A seminar walk along one edge of a DUF4437 protein

The residue that catches the eye at this site is a tryptophan, sitting near the end of a strand with a broad aromatic face on offer. It belongs to a DUF4437 domain-containing protein from Eubacteriales, our target, and a 90-residue minibinder was built against it. The structures and the direction of every binding change were computed, and no measurement has confirmed them.

The target's sequence: MYEHKLVVDPETGMTIKQIRYPKGCMIPLHTHHCAHSIYVLKGTLVTSHGTFGPGEFVWHDEGVEMTHGASDEEDVDILFITNKALDMNYL
The starting binder's sequence: GRVKVFRATPDDEDARIDAFADALERFFLANGKGSPKAVRRFLDANSALIERLAAGGNSNGRLVRLLRSPRFRRRAERRAERYLRRLARR

Here is the predicted structure of the unmutated complex.
């Protein structure tokens, strides 16, 4: 998994970053204490809430439990968007 | 918790950019920690980058022409204004 912050608003923590999941890479069950959304740029995003392709925008309320990553067949590139500074809470 | 999906329209770059901008606007409107003005400022300041990314990384020519278009600038401003009006209703 590779990530790169593109934009951070210092007043609010609003963030947009680009993430690449290599094929077969899955992030285990977790939550965030922020609302967050994912926009798929390339490939197929595999999640506990379904699979999503390029141009799909997936909104997650604060605290939603999820897994996400790439299938065994191809890498996936996404934008990861948060309303404030991101945290990670593995379950 | 809730998950909401906005699905892509077909292979129309302007439609993809508009759908992404609308979804992003709705997300920050519902969840923004800053004032409505701060949300608009953030979206305006980063609109070129956001649209380049929404168009699949193609920033040469097509994206630059869109950013210079008066119609695009007015559209972006109307979207930011809608964000502010929706926040004021909350």
């Amino acid at each position: 998994m590779y990530e790169h912050k593109l934009v951070v608003d210092p007043e609010t923590g609003m963030t947009i970053k680009q993430i690449r999941y290599p094929k077969g890479c899955m992030i285990p069950l977790h939550t965030h204490h922020c609302a967050h959304s994912i926009y798929v740029l390339k490939g197929t995003l595999v999640t506990s809430h379904g699979t999503f392709g390029p141009g799909e925008f997936v909104w997650h309320d604060e605290g939603v439990e999820m897994t996400h990553g790439a299938s065994d067949e191809e890498d996936v590139d996404i934008l990861f968007i948060t309303n404030k500074a991101l945290d990670m809470n593995y379950l | 918790g809730r998950v909401k999906v906005f699905r892509a329209t077909p292979d129309d770059e302007d439609a993809r950019i508009d759908a992404f901008a609308d979804a992003l606007e709705r997300f920050f409107l519902a969840n923004g920690k800053g004032s409505p003005k701060a949300v608009r400022r953030f979206l305006d300041a980063n609109s070129a980058l956001i649209e380049r990314l929404a168009a699949g990384g193609n920033s040469n020519g097509r994206l630059v022409r869109l950013l210079r278009s008066p119609r695009f600038r007015r559209r972006a401003e109307r979207r930011a204004e809608r964000y502010l009006r929706r926040l004021a209703r909350r």

That tryptophan is the target's W59. Near it lie two more aromatics, F57 and Y39, then a greasy patch with L6, V7, M14 and I16, and acidic residues including E11, E56 and D61. In the starting model, the binder's first strand ran beside F57 and W59, helix 1 covered the aromatics, and helix 2 reached the greasy patch. Each step below changed the running best, meaning the best design up to that moment. Mutations are always in the binder.

We began on strand 1 and in a loop. Against the target, the F6→M, K33→F variant was predicted to perform worse than the running best, so the start was kept. F6 had paired backbone to backbone with the target's F57 and rested its ring on F57 and W59. K33 had lain against the target's K84, a like charge. The new model was too uncertain to show replacement contacts. Methionine has no aromatic ring, which may have suited those two target aromatics less well.

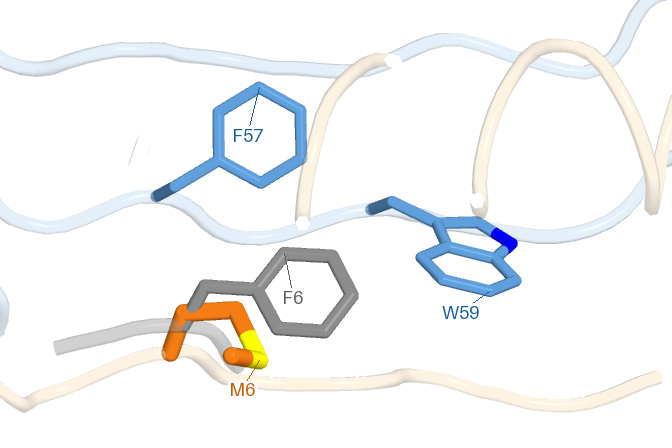
Close-up of F6→M near the target's F57 and W59, with the old side chain in gray, the new one in orange and the target in blue. Dashes in these pictures mark polar contacts in a single prediction; a bond that most other predictions lack is treated as absent in the text.

The next step touched two loops. With the running best as the baseline, A8→L with G57→T was predicted to raise affinity for the target, and both mutations were carried forward. A8 had only touched the target's G55. L8 reached Y39 and F57, and its backbone bonded with that of G55. G57 had made no steady contact, whereas T57 touched Y39, L41 and G55. Leucine's larger nonpolar side chain probably suited the aromatic surface, though the two mutations were not separated.

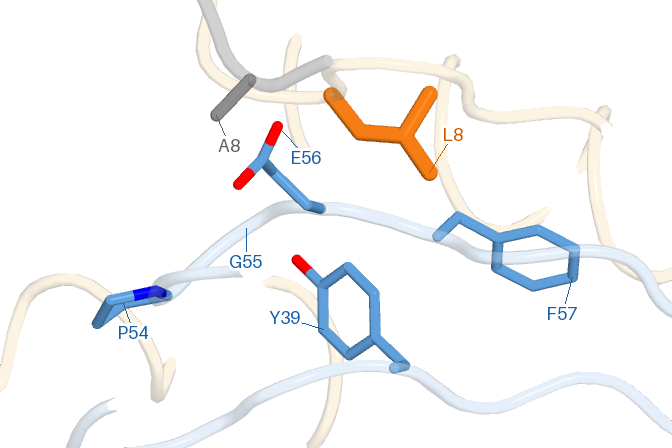
Close-up of A8→L beside the target's Y39, P54, G55, E56 and F57.

Then came two loop changes and one on helix 3: N31→G, S35→Q and S59→A in the binder, together predicted to weaken binding to the target by a large margin. The running best stayed. N31 had packed against the target's A35 and N83, with a backbone hydrogen bond to N83. S35 and S59 had no steady contact. No trustworthy new arrangement emerged, but glycine has no side chain to replace asparagine's packing, which may have contributed.

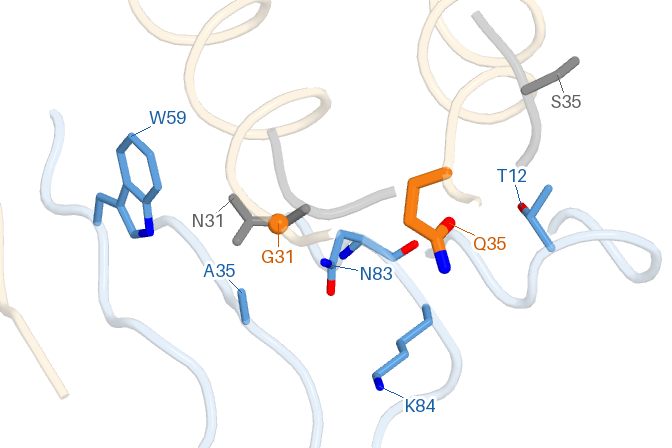
Close-up of N31→G and S35→Q, with the target's T12, A35, W59, N83 and K84.

Per the model, binding after F6→M, F42→Y and Y83→F, relative to the running best, moved sharply downward, and none was kept. F6 still held its place on the target's F57 and W59. F42, on helix 2, lay over V7, D9 and M14, and Y83, on helix 4, hydrogen-bonded to D9 while touching P10. The altered complex could not be placed reliably. Phenylalanine has no hydroxyl, so losing the bond to D9 is one possible reason among three mutations.

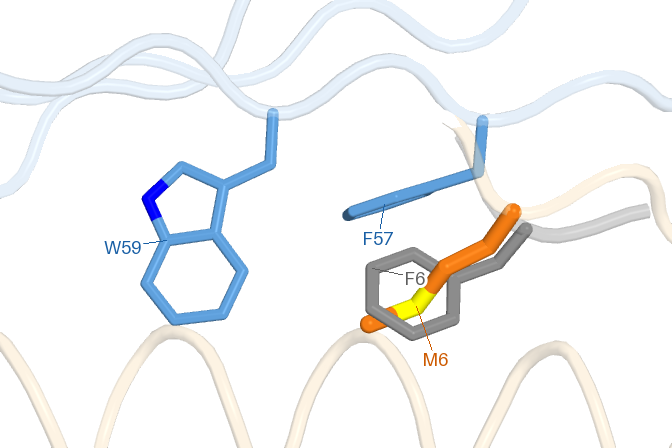
Close-up of F6→M in this variant, with the target's F57 and W59.

In the following step, the F27→L, S59→A variant was predicted to perform far worse against the target than the running best, which therefore stood. F27, on helix 1, had spread over A35, H36, S37, W59, I81, T82 and N83 of the target, while S59 touched nothing steadily. The model offered no dependable view of L27. Leucine is also nonpolar, so the contacts did not account clearly for so large a drop.

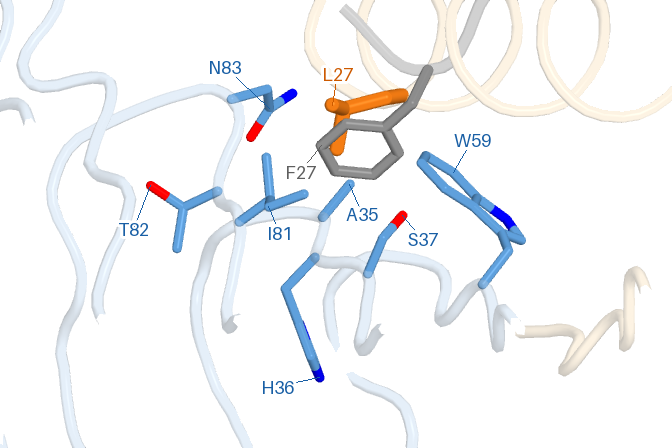
Close-up of F27→L among the target's A35, H36, S37, W59, I81, T82 and N83.

With the running best as the baseline, K4→N, F27→V and Y83→R were predicted to lower affinity for the target, again by a lot, and were set aside. K4 had paired its backbone with that of the target's W59 and lain against it. F27 had its broad footprint, and Y83 its bond to D9. The new contacts could not be read with confidence. Valine is much smaller than phenylalanine, so it may have left part of the target's surface uncovered.

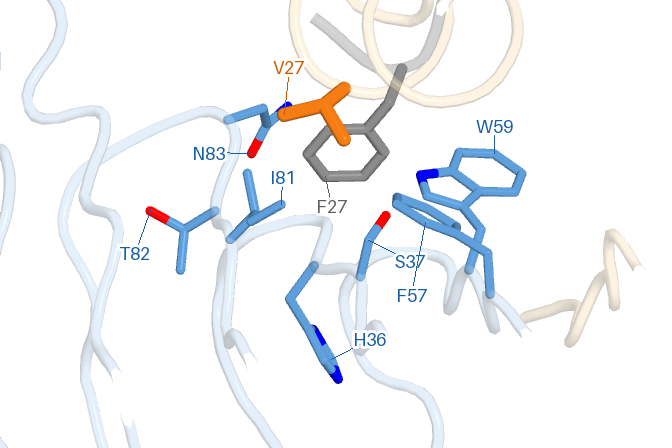
Close-up of F27→V with the target's H36, S37, F57, W59, I81, T82 and N83.

Two strand positions and one on helix 1 came next: K4→E, R7→E and F20→Y in the binder, predicted to weaken binding to the target severely. We kept the running best. R7 had formed a salt bridge with the target's E56, K4 had paired with W59, and F20 had packed on Y39, F57 and L79. No clear interface replaced these. At position 7, a glutamate would have put negative charge near the negative E56, a likely though unisolated cause.

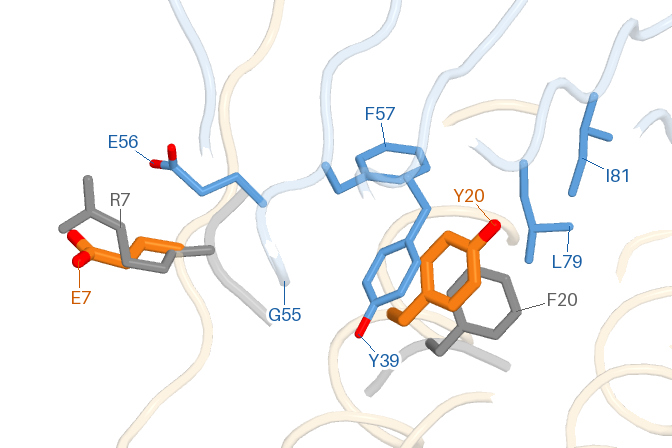
Close-up of F20→Y and R7→E with the target's Y39, G55, E56, F57, L79 and I81.

Per the model, binding after R7→N, L53→I and N60→A, relative to the running best, moved upward, so all three were carried forward. N7 gave up the salt bridge and only grazed the target's G55 and E56. I53 kept L79 and exchanged L6 for Y39, while A60, previously without contact, touched Q18. Nearby, A30 took on a backbone bond to N83 as N31 lost its own. The gain may have owed something to the small new contact at Q18, but the trio was never split.

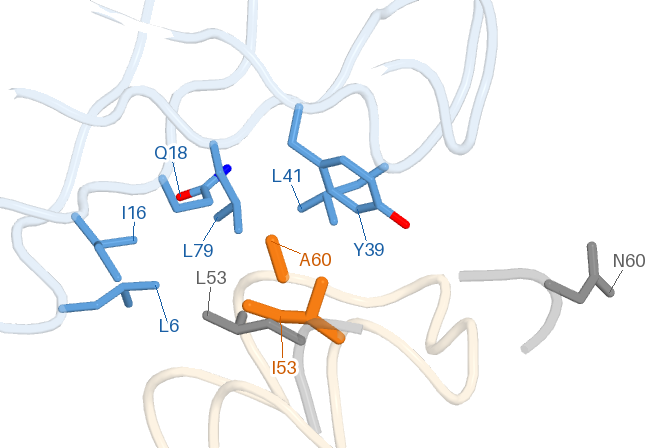
Close-up of L53→I and N60→A with the target's L6, I16, Q18, Y39, L41 and L79.

The next step went to helix 1 and the loop after it. Against the target, the R26→H, F27→L, K33→N variant was predicted to perform better than the running best, and it took over that role. H26 stayed on the target's W59 and added a backbone hydrogen bond to it. L27 let go of S37 and T82 but kept A35, H36, W59, I81 and N83. N33 made only slight contact with E62 and K84. The binder also shifted, and K37 gained a salt bridge with the target's E11. Histidine's aromatic ring may have suited W59, though it shared the credit with two other mutations.

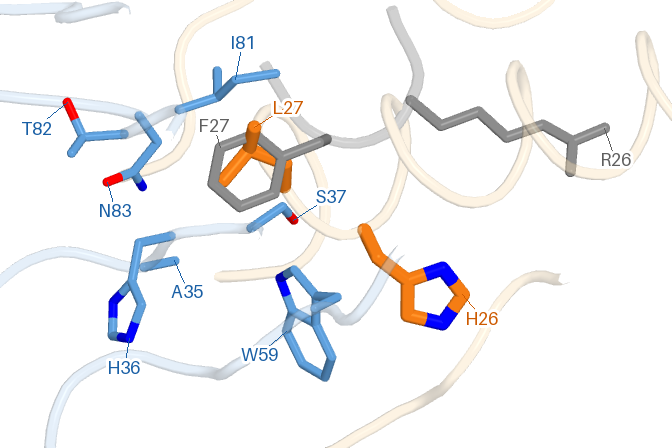
Close-up of F27→L and R26→H with the target's A35, H36, S37, W59, I81, T82 and N83.

With the running best as the baseline, N31→K, A38→Q and S59→I were predicted to lower affinity for the target greatly, and we went no further with them. K31 gained a salt bridge with the target's D61, but the binder's R2 lost its own there. Q38 had a looser hold near T12 than A38. S59 had by now settled on Y39, L41 and P54, and its side chain bonded to the backbone of L41. I59 lost that bond and the contact with L41. Isoleucine's side chain cannot hydrogen-bond, which may be part of the answer.

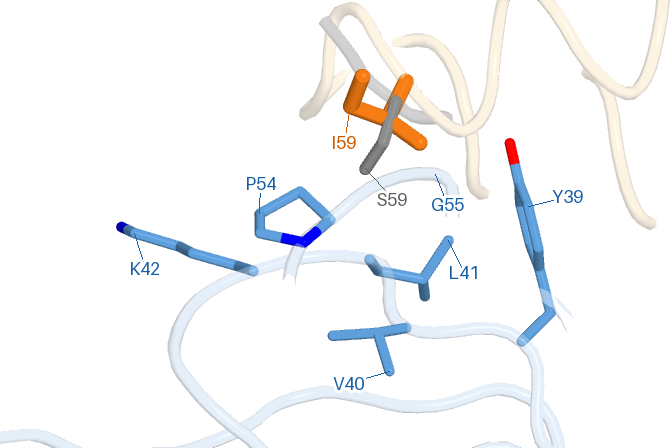
Close-up of S59→I with the target's Y39, V40, L41, K42, P54 and G55.

A loop residue and two on helix 2 followed: R2→N, A38→N and R52→V in the binder, predicted to weaken binding to the target by a wide margin. The running best was retained. R2 had a salt bridge with the target's D61 and a side-chain bond to the backbone of E62. N2 kept only the backbone pairing with D61. N38 lost T12, and V52 lost L6. Asparagine is uncharged and could not replace the salt bridge, a plausible share of the loss.

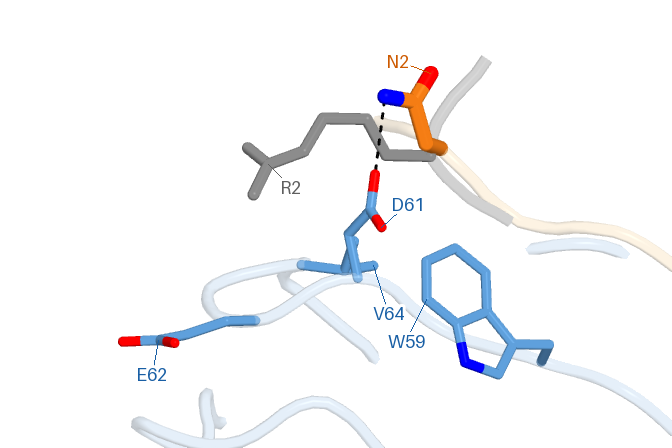
Close-up of R2→N with the target's W59, D61, E62 and V64.

Per the model, binding after K4→A and G32→K, relative to the running best, moved far downward, and neither was adopted. K4 now met the target only through its backbone pairing with W59, and G32 had no steady contact. The new complex was not predicted with any certainty. These contacts did not explain the size of the fall.

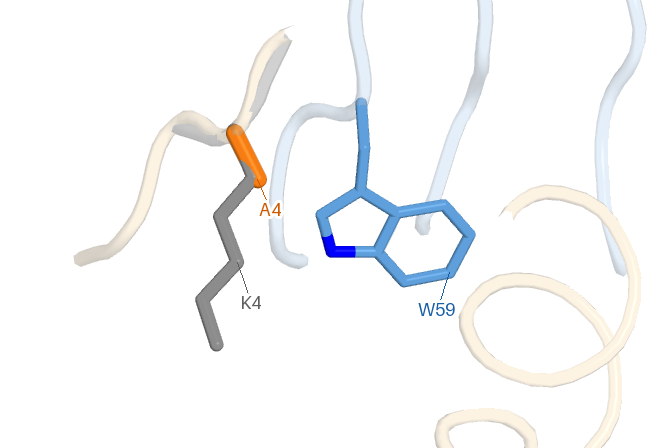
Close-up of K4→A beside the target's W59.

At the next step, the V5→H, H26→P, R52→I variant was predicted to perform far worse against the target than the running best, so nothing changed hands. V5 had nestled against F52, E56 and V58 of the target, H26 had held W59, and R52 had rested on L6. The model could not settle on a replacement interface. Histidine is more polar than valine and may have been a poorer match for F52 and V58, but three positions changed at once.

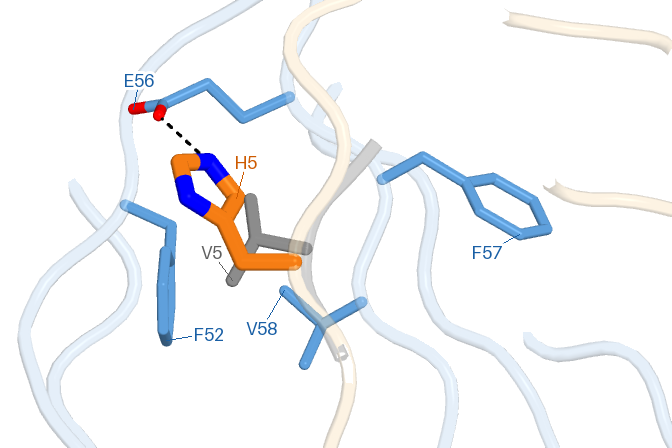
Close-up of V5→H with the target's F52, E56, F57 and V58.

With the running best as the baseline, F20→L, H26→R and S59→A were predicted to lower affinity for the target heavily, and they were dropped. L20 kept the target's F57 and gained Y39. R26, however, hardly met W59 and lost the backbone bond there, and A59 lost its steady contacts. The whole binder shifted, and K37 lost its salt bridge with E11. Losing that pairing of opposite charges may have mattered, but no single mutation could be blamed.

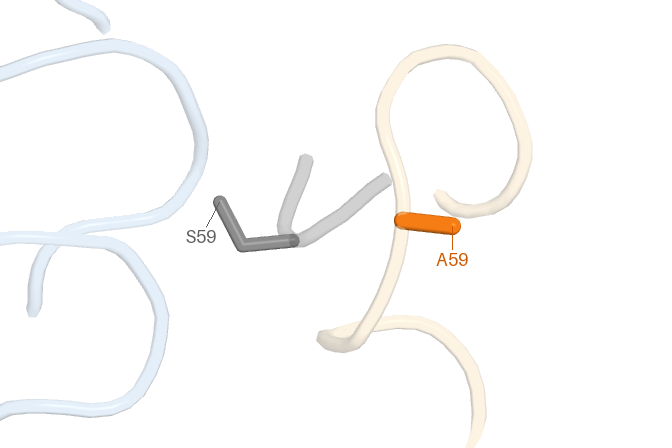
Close-up of S59→A with the old binder laid onto the new pose, where no target residue is near enough to be drawn.

One loop change and one on helix 3 came next: L8→F and S59→A in the binder, predicted to weaken binding to the target by a large amount. The running best remained. F8 touched the target's F57 but lost Y39 and the backbone pairing with G55. A59 kept its backbone bond to Y39 and its packing on Y39, L41 and P54, losing only the side-chain bond. R2 also lost its salt bridge with D61. Phenylalanine is bulkier than leucine and may have fitted this spot less well.

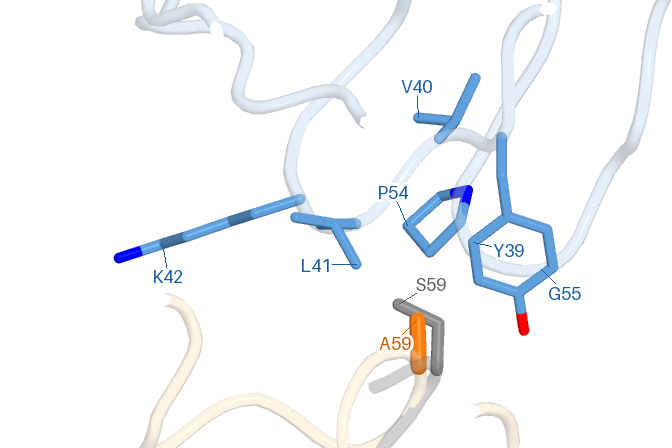
Close-up of S59→A with the target's Y39, V40, L41, K42, P54 and G55.

Per the model, binding after S59→A, E81→S and L84→E, relative to the running best, moved upward, and the three were carried forward. A59 again kept its backbone bond to the target's Y39 and its packing, without the side-chain bond to L41. Positions 81 and 84, on helix 4, had no steady contact before or after. Elsewhere, F42 exchanged I81 for M14, and R41 lost its salt bridge with E11. The contacts did not explain the gain.

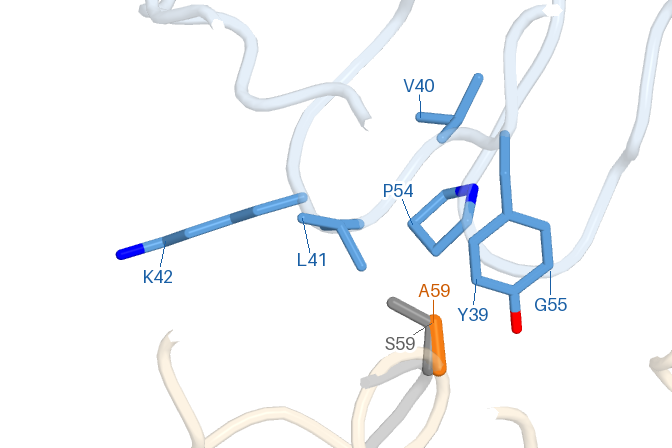
Close-up of S59→A with the target's Y39, V40, L41, K42, P54 and G55.

That was the last step, so this design was the overall best, predicted to bind far better than the start.

The final binder's sequence: GRVKVFNLTPDDEDARIDAFADALEHLFLANGNGSPKAVRRFLDANSALIERIAAGTNAAGRLVRLLRSPRFRRRAERRASRYERRLARR

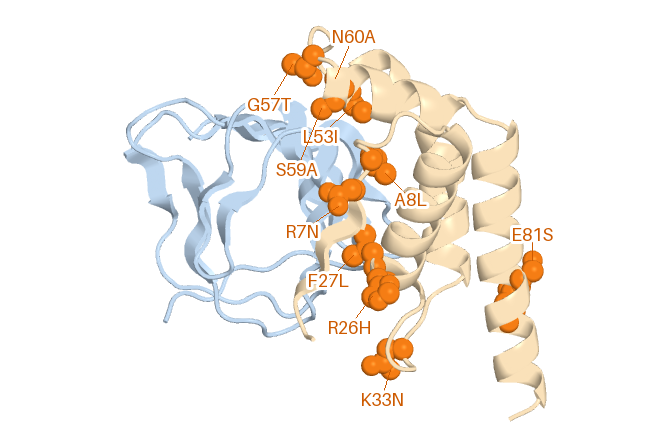
The whole final complex, with the target in pale blue, the binder in pale orange and the side chains that differ from the start as orange spheres.

So what did this target seem to want? The predictions favored a nonpolar strand 1, with V5 against the target's F52 and V58, and an aromatic F6 beside F57. Methionine at 6 fell twice, though always in company. They favored leucine at 8, where phenylalanine came with a loss, and an aromatic F20 on F57. At 26, histidine on W59 looked better than arginine or proline. Position 27 needed a sizeable nonpolar side chain; leucine appeared in both a losing and a winning set, so its surroundings seemed to matter.

On helix 2, F42 and L49 supplied nonpolar cover for M14, I16 and V7, while positive K37 and R41 faced the acidic E11 and D9. R2 was worth keeping near D61 and E62, even though its salt bridge was absent from the final model. At 59, a small residue seemed enough, since much of its hold came through the backbone; isoleucine appeared only in a losing set.

The things to avoid were negative charge at 7, facing E56, and undersized side chains at 27. Most of these lessons came from mutations made together, so they are best treated as leads to test one at a time.